# Fitting a helical minibinder to a Bro-N domain-containing protein

How do two helices cover an uneven, oily surface while satisfying the polar groups around it? The target, a Bro-N domain-containing protein, poses this problem with a site where aromatic and aliphatic side chains lie beside a loop bearing serine and lysines. Every structure and outcome here is computed, and none rests on a binding measurement.

Target sequence: MTKKESIQLFEQKQVRSLWDDAAHEKWYFSVVDVILFLTGQETYQGARNYWKVLKSRLLKEGNETVTNCNRLKLQAQDGKMRMTDVADTEQLFRVIQSVPSKKAEPFKLWLAKVGR

Starting binder, 70 residues: SEEERRRIRAELRAAQQAYVFAVIASFRTIIDADDDPGDSDEEAGRTTEGAIAMLEGMMRRIEELKRMLQ

Here is the predicted structure of the unmutated complex.
């Protein structure tokens, strides 16, 4: 199975993505990379910790999207392949919706309608 | 033709990735508008409306590409 990784600078931060052309023909994105970008954590470990807490909360609330996140090997900054939580578009949008922000609430509601 | 279909699939793949990144960027921009001193609720609303309009345009393009592959 051939998977193509794509790393894209996004406001000088990288969000790793992977195209799965063998099984589902869709993009997967590193959840922690997105968390780092959205929450302004200073370090990758801080973003990992943020995601751990958020994931635990979503699981307690019975969120099936979080329960079903895949783990795939993605290339880390040091060049090594490491297992990380990845999300497809639908899963990622639900994770984004769980990030607290009152002024972003109308945007999150719109996203919930179209992200299905 | 087979070559044309491959090009449309590549464009669709790229458009889908670009759409997800645009969603992430829009959310970050809206959050940043909340935190800036001097930004108003009206400015945040215009930012959100602008982001949604852009994203809906990207969604329409993606749907157009999907139809071309039917």
């Amino acid at each position: 199975m051939t998977k193509k990784e794509s790393i894209q600078l996004f406001e000088q931060k990288q969000v790793r993505s992977l195209w799965d052309d063998a099984a589902h023909e869709k993009w997967y994105f590193s959840v922690v990379d997105v968390i780092l970008f959205l929450t302004g954590q200073e370090t990758y470990q801080g973003a990992r910790n943020y995601w751990k807490v958020l994931k635990s909360r979503l699981l307690k609330e019975g969120n099936e999207t979080v329960t079903n996140c895949n783990r795939l090997k993605l290339q880390a900054q040091d060049g090594k392949m490491r297992m990380t939580d990845v999300a497809d578009t639908e899963q990622l949008f639900r994770v984004i919706q769980s990030v607290p922000s009152k002024k972003a609430e109308p945007f999150k509601l719109w996203l919930a309608k179209v992200g299905r | 033709s087979e070559e044309e279909r491959r090009r449309i699939r590549a464009e669709l793949r790229a458009a889908q990735q670009a759409y997800v990144f645009a969603v992430i960027a829009s959310f970050r921009t809206i959050i940043d508008a909340d935190d800036d001193p001097g930004d108003s609720d009206e400015e945040a609303g215009r930012t959100t409306e602008g982001a949604i309009a852009m994203l809906e345009g990207m969604m329409r393009r993606i749907e157009e590409l999907k139809r071309m592959l039917q």

Each candidate is made from the best design so far, the parent, and compared with it. Swaps carry forward only when the candidate outranks its parent.

## R28N

Binder R28, in helix 1, rests against target F37 and L38 and hydrogen-bonds to the latter's backbone. What happens with a shorter asparagine?

Prediction: Modelled binding is about the same. N28 loses the hydrogen bond but touches both residues, while binder I31 reaches target L38 and binder A33 forms a backbone hydrogen bond to target K103. These gains may offset the loss.

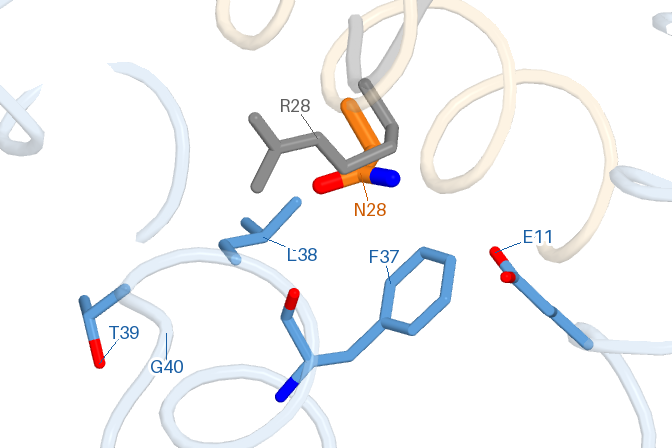
R28N, with the old side chain gray, the new one orange, and target residues including F37 and L38 blue. The close-ups each come from a single predicted structure, whose polar contacts are dashed; only those that persist from model to model count as bonds in the text.

## A51K+E56P

In binder helix 2, A51 grazes target F107, while E56 lies against target W110 and hydrogen-bonds to it. How do lysine and proline fare?

Prediction: The modelled interface deteriorates. K51 finds no lasting partner, P56 touches W110 without the hydrogen bond, and binder T48, I52 and M59 lose contacts with target F107 or W110. Proline may distort the helix, though neither swap is tested alone.

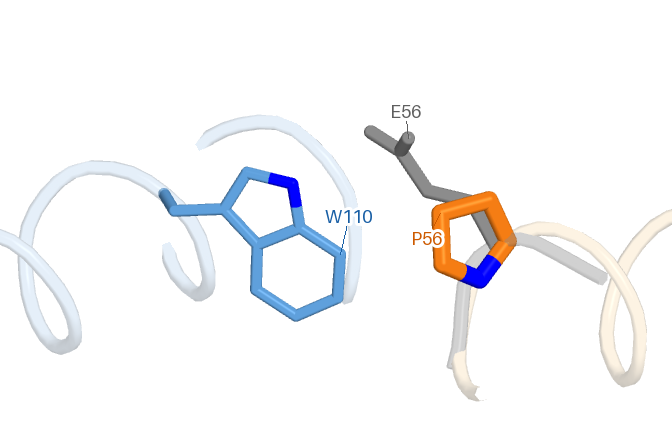
E56P beside target W110.

## F27A

Binder F27 extends from helix 1 among target L38, I96, V99, A104, F107 and K108. What follows when its side chain becomes a methyl group?

Prediction: The swap is predicted to boost binding, and this candidate becomes the parent. A27 touches only F107. Binder V20 leaves target F93, but binder I24, I31 and A33 gain contacts with target L92, S101 and K103, respectively. The ring may have kept the surrounding helix from settling.

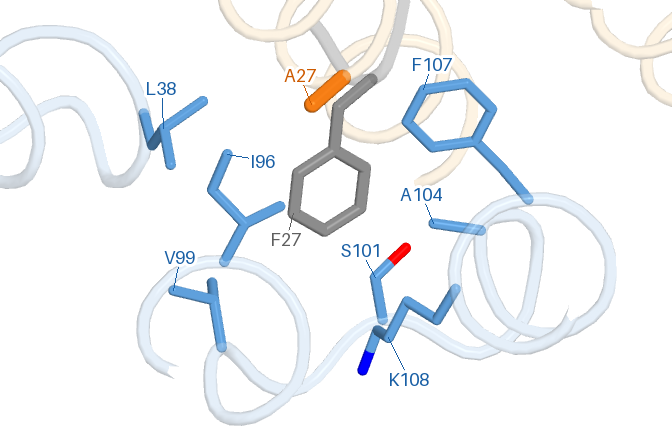
F27A among target L38, I96, V99, A104, F107 and K108.

## L55A

Binder L55, in helix 2, leans on target F107 and W110. What does alanine do here?

Prediction: Predicted binding hardly moves. A55 keeps only W110, while binder A51 picks up F107, perhaps compensating.

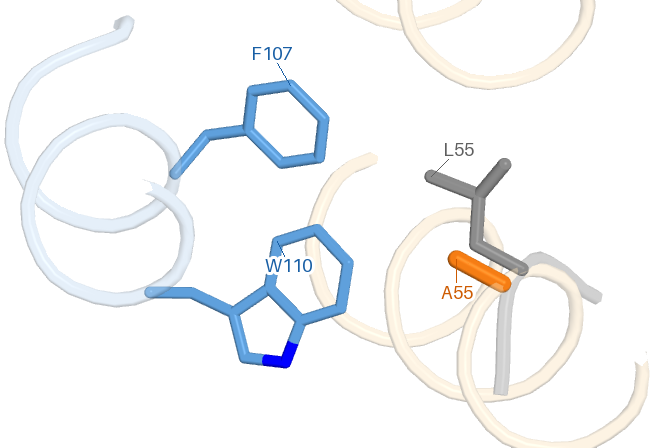
L55A beside target F107 and W110.

## V23M+A51F

Binder V23, in helix 1, meets target F93 and F107; binder A51 now has no consistent partner. What comes of enlarging both?

Prediction: This candidate is a poorer predicted binder. M23 additionally reaches target W110 and L111, F51 makes no stable contact, and binder I24 loses target L92. Extra bulk at either position could disturb how the helices sit.

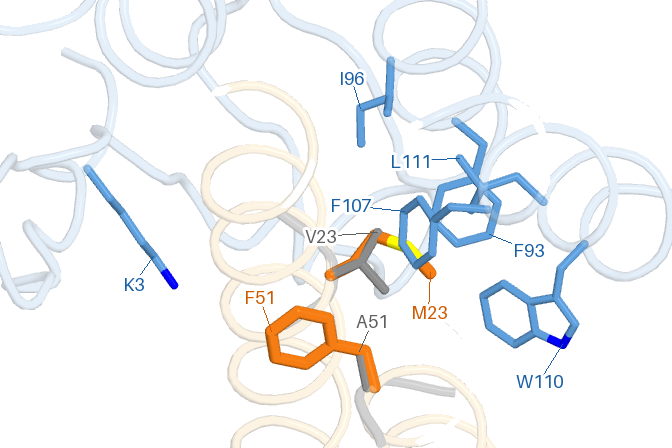
V23M+A51F with target F93, F107, W110 and L111.

## T48V

Binder T48, in helix 2, sits against target P106 and F107. Does exchanging its hydroxyl for a methyl matter?

Prediction: The modelled interface holds steady. Valine touches the same pair, suggesting that the shared branched shape matters more than polarity.

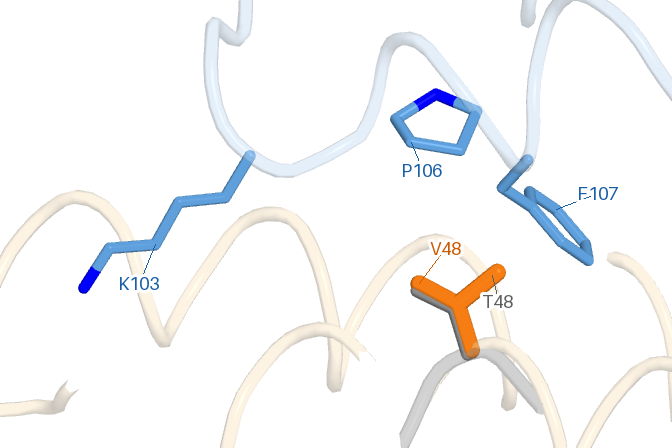
T48V beside target P106 and F107.

## I31W

Binder I31, late in helix 1, touches target S101. How does tryptophan's broad ring compare?

Prediction: Predicted binding is weaker. W31 retains S101 and adds target L38, V99, A104 and K108. The former binder F27 also touched these added residues, so a large ring may again be crowding this region.

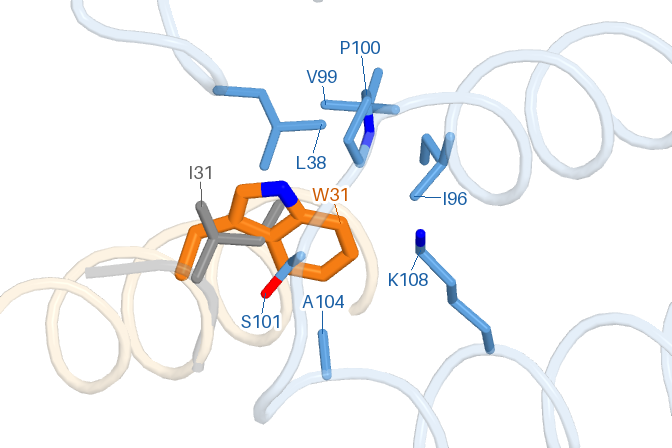
I31W among target L38, V99, S101, A104 and K108.

## Q17R

Binder Q17, in helix 1, hydrogen-bonds to target S17 and rests on target W27, both in strands. What does a longer, charged arginine bring?

Prediction: Little changes in computed binding. R17 preserves both interactions, probably because it too offers hydrogen-bond donors on a flexible stem.

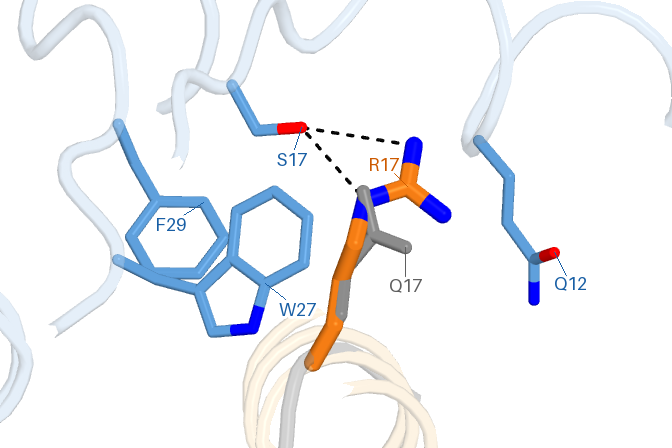
Q17R near target Q12, S17, W27 and F29.

## I30L+D32R

Near the end of binder helix 1, I30 contacts target A104 and F107, while D32 has no regular partner. What results from shifting one's branch point and reversing the other's charge?

Prediction: The modelled interface improves, and both swaps enter the parent. L30 keeps the same partners, R32 brushes target F37 through G40, and binder I31 gains target L38. Binder F21 and E56 lose packing against target F10 and W110, respectively. Either leucine's shape or the charge reversal in an acidic stretch could be responsible.

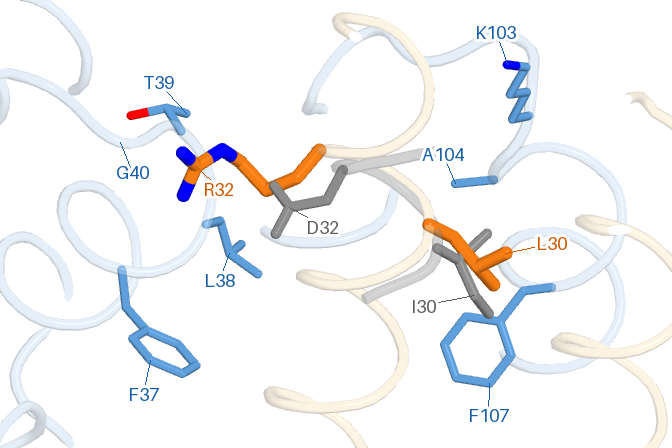
I30L+D32R with target F37 through G40, A104 and F107.

## Q17R

In the updated parent, binder Q17 still engages target S17 and W27. How does arginine compare in this setting?

Prediction: Predicted binding again stays level. The hydrogen bond and packing both persist, so the two side chains appear interchangeable here.

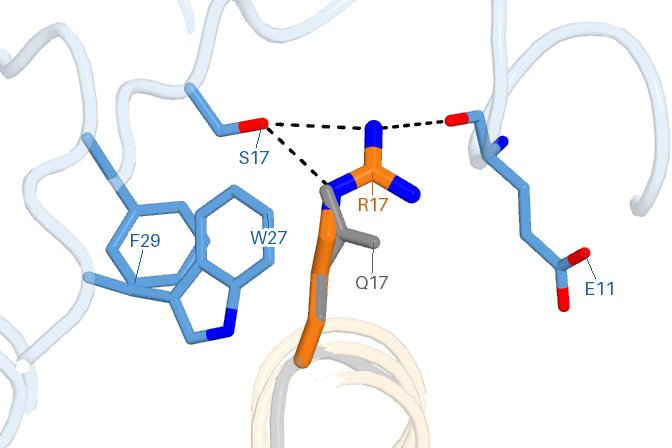
Q17R near target E11, S17, W27 and F29.

## I31F+D34Y

Binder I31 now touches target L38, V99 and S101. Nearby, binder D34 hydrogen-bonds to S101 and the backbone of target K102 and K103. What if both become aromatic?

Prediction: The pair is predicted to diminish binding. F31 adds target I96, A104 and K108, but Y34 loses the hydrogen bonds and only skims K103. Binder V23 and R28 shed contacts, although binder E56 regains packing on target W110. Ring crowding and the loss of a compact carboxylate are both plausible causes.

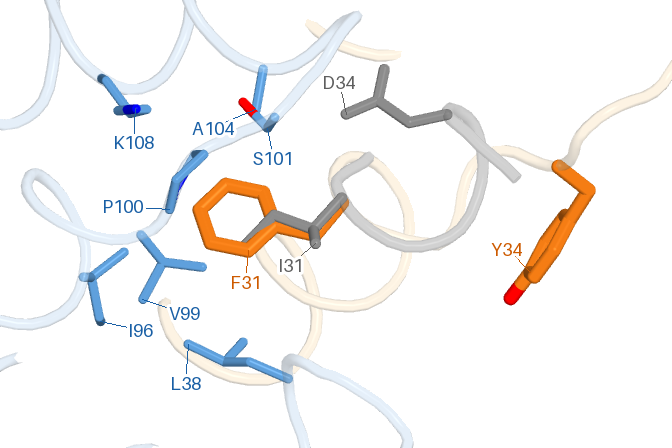
I31F+D34Y with target L38, I96, V99, S101, A104 and K108.

## Q16L+R32M

In binder helix 1, Q16 lightly touches target W19 and W27, and R32 skirts target F37 through G40. What is the effect of making both nonpolar?

Prediction: The candidate is a comparable predicted binder. L16 settles on W19 and M32 on target T39, contacts that may be too peripheral to matter.

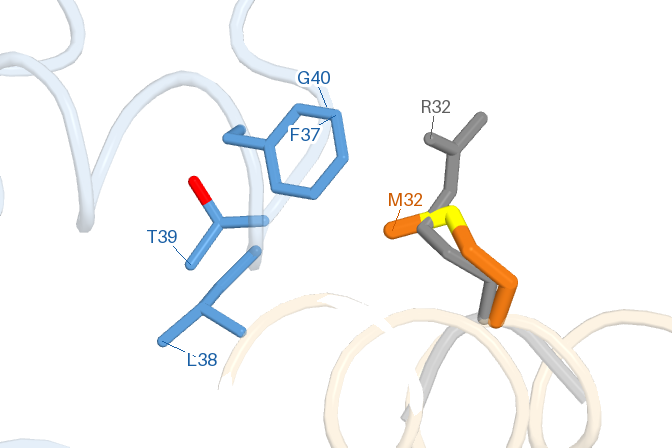
R32M beside target F37, L38, T39 and G40.

## A25E+R28E

Binder A25, in helix 1, just reaches target E11 and F37. Binder R28 contacts target F37 and L38, now hydrogen-bonding to the F37 backbone. How are two glutamates received?

Prediction: Computed binding is essentially unchanged. E25 grazes F37, and E28 keeps its packing without the hydrogen bond. As with asparagine, a bond from position 28 seems dispensable.

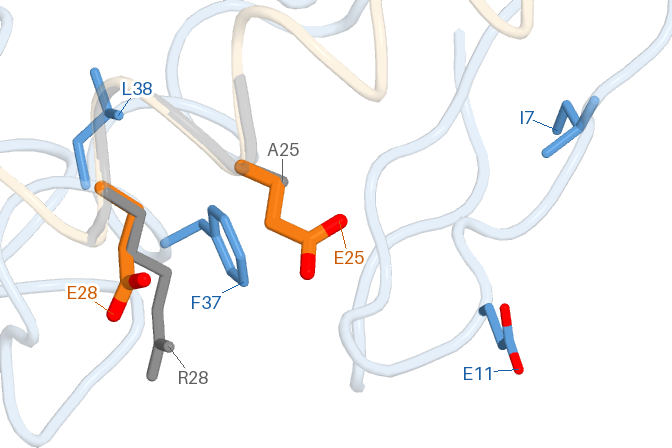
A25E+R28E near target E11, F37 and L38.

## A25M

Binder A25 makes only glancing contact with target E11 and F37. What does methionine's reach change?

Prediction: The modelled interface is neither better nor worse. M25 lies against both residues, but may bury too little surface to repay immobilizing a flexible side chain.

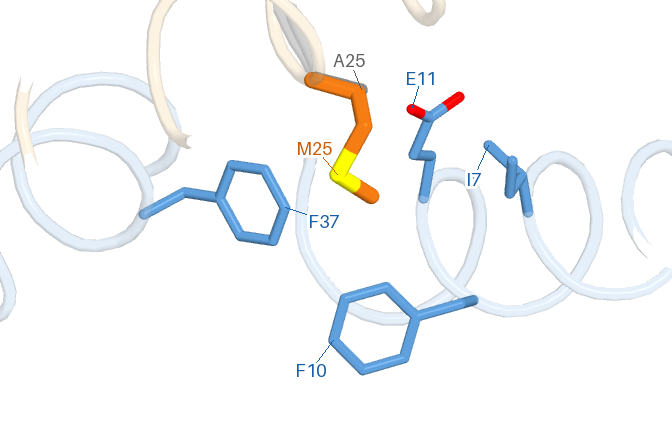
A25M near target I7, F10, E11 and F37.

## D39V

Binder D39, in the loop between the helices, makes a backbone hydrogen bond to target K103. What happens with an uncharged, branched valine?

Prediction: Predicted binding is stronger, and V39 joins the parent. Its backbone bond persists, while that from binder D36 to K103 disappears. The contacts do not explain the gain; valine might reshape the acidic loop or ease repulsion within it.

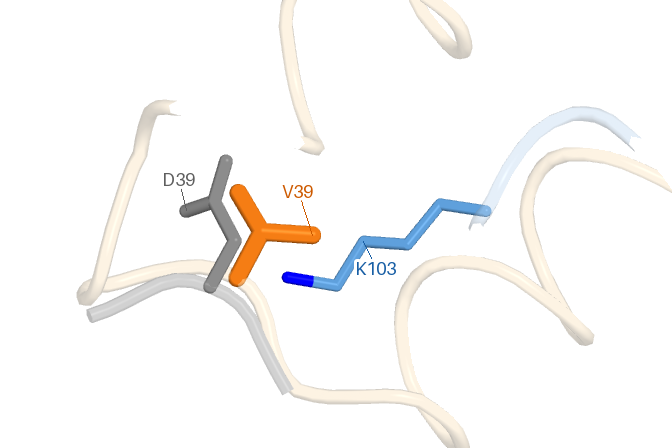
D39V beside target K103.

## A27I

Binder A27 touches only target F107. How does isoleucine suit this helix 1 position?

Prediction: Modelled binding stays about level. I27 adds target L38, I96, A104 and K108. Binder V20 and E56 gain packing, but binder I24 loses target L92 and binder I31 loses target V99. The site seems to accommodate an aliphatic branch more readily than a phenyl ring, without rewarding it.

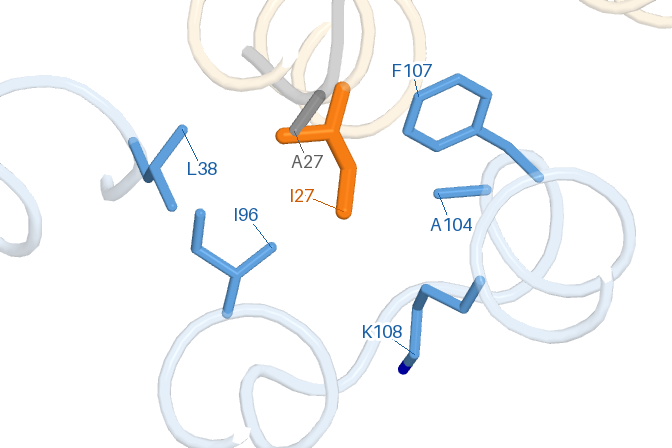
A27I among target L38, I96, A104, F107 and K108.

## F27A+I30L+D32R+D39V

The best design overall carries these four swaps and is a far better predicted binder than the start.

Final sequence: SEEERRRIRAELRAAQQAYVFAVIASARTLIRADDDPGVSDEEAGRTTEGAIAMLEGMMRRIEELKRMLQ

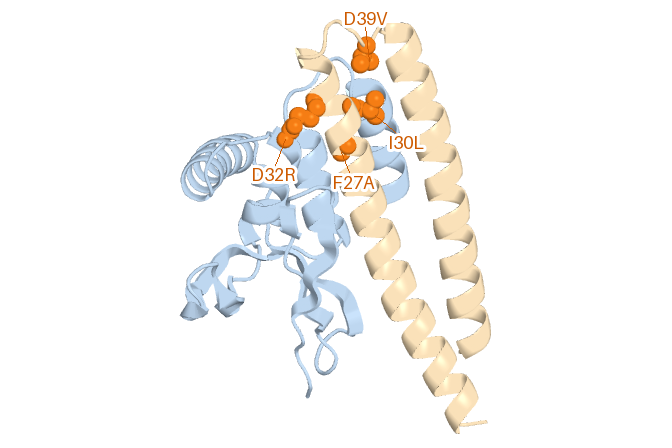
The final complex, with the target pale blue, the binder pale orange, and side chains that differ from the start as orange spheres.

What does this target want? The predictions favor a hydrophobic face on helix 1. Binder Y19, V20, F21, V23 and I24 cover a patch including target F29, F37 and F93, while binder S26, A27 and L30 gather around target F107. From helix 2, binder T48, I52, L55 and M59 cover target F107 and W110, with valine tolerated at 48 and alanine at 55. Several of these positions are never varied, so their roles rest on modelled contacts alone.

Polar groups secure the ends in the models: binder R13 and either glutamine or arginine at 17 meet the target's strands, and binder D34 holds the target loop from S101 to K103. The predictions also favor valine at binder position 39 and leucine at 30 together with replacement of the aspartate at 32, whereas 25 and 28 accept varied side chains.

The predictions argue against aromatic rings at binder positions 27 and 31. Paired swaps suggest, less certainly, avoiding proline in helix 2, extra bulk at 23 or 51, and tyrosine at 34. Facing target L38, V99 and A104, the favored side chains are modest and aliphatic: alanine or isoleucine at binder position 27, and isoleucine at 31.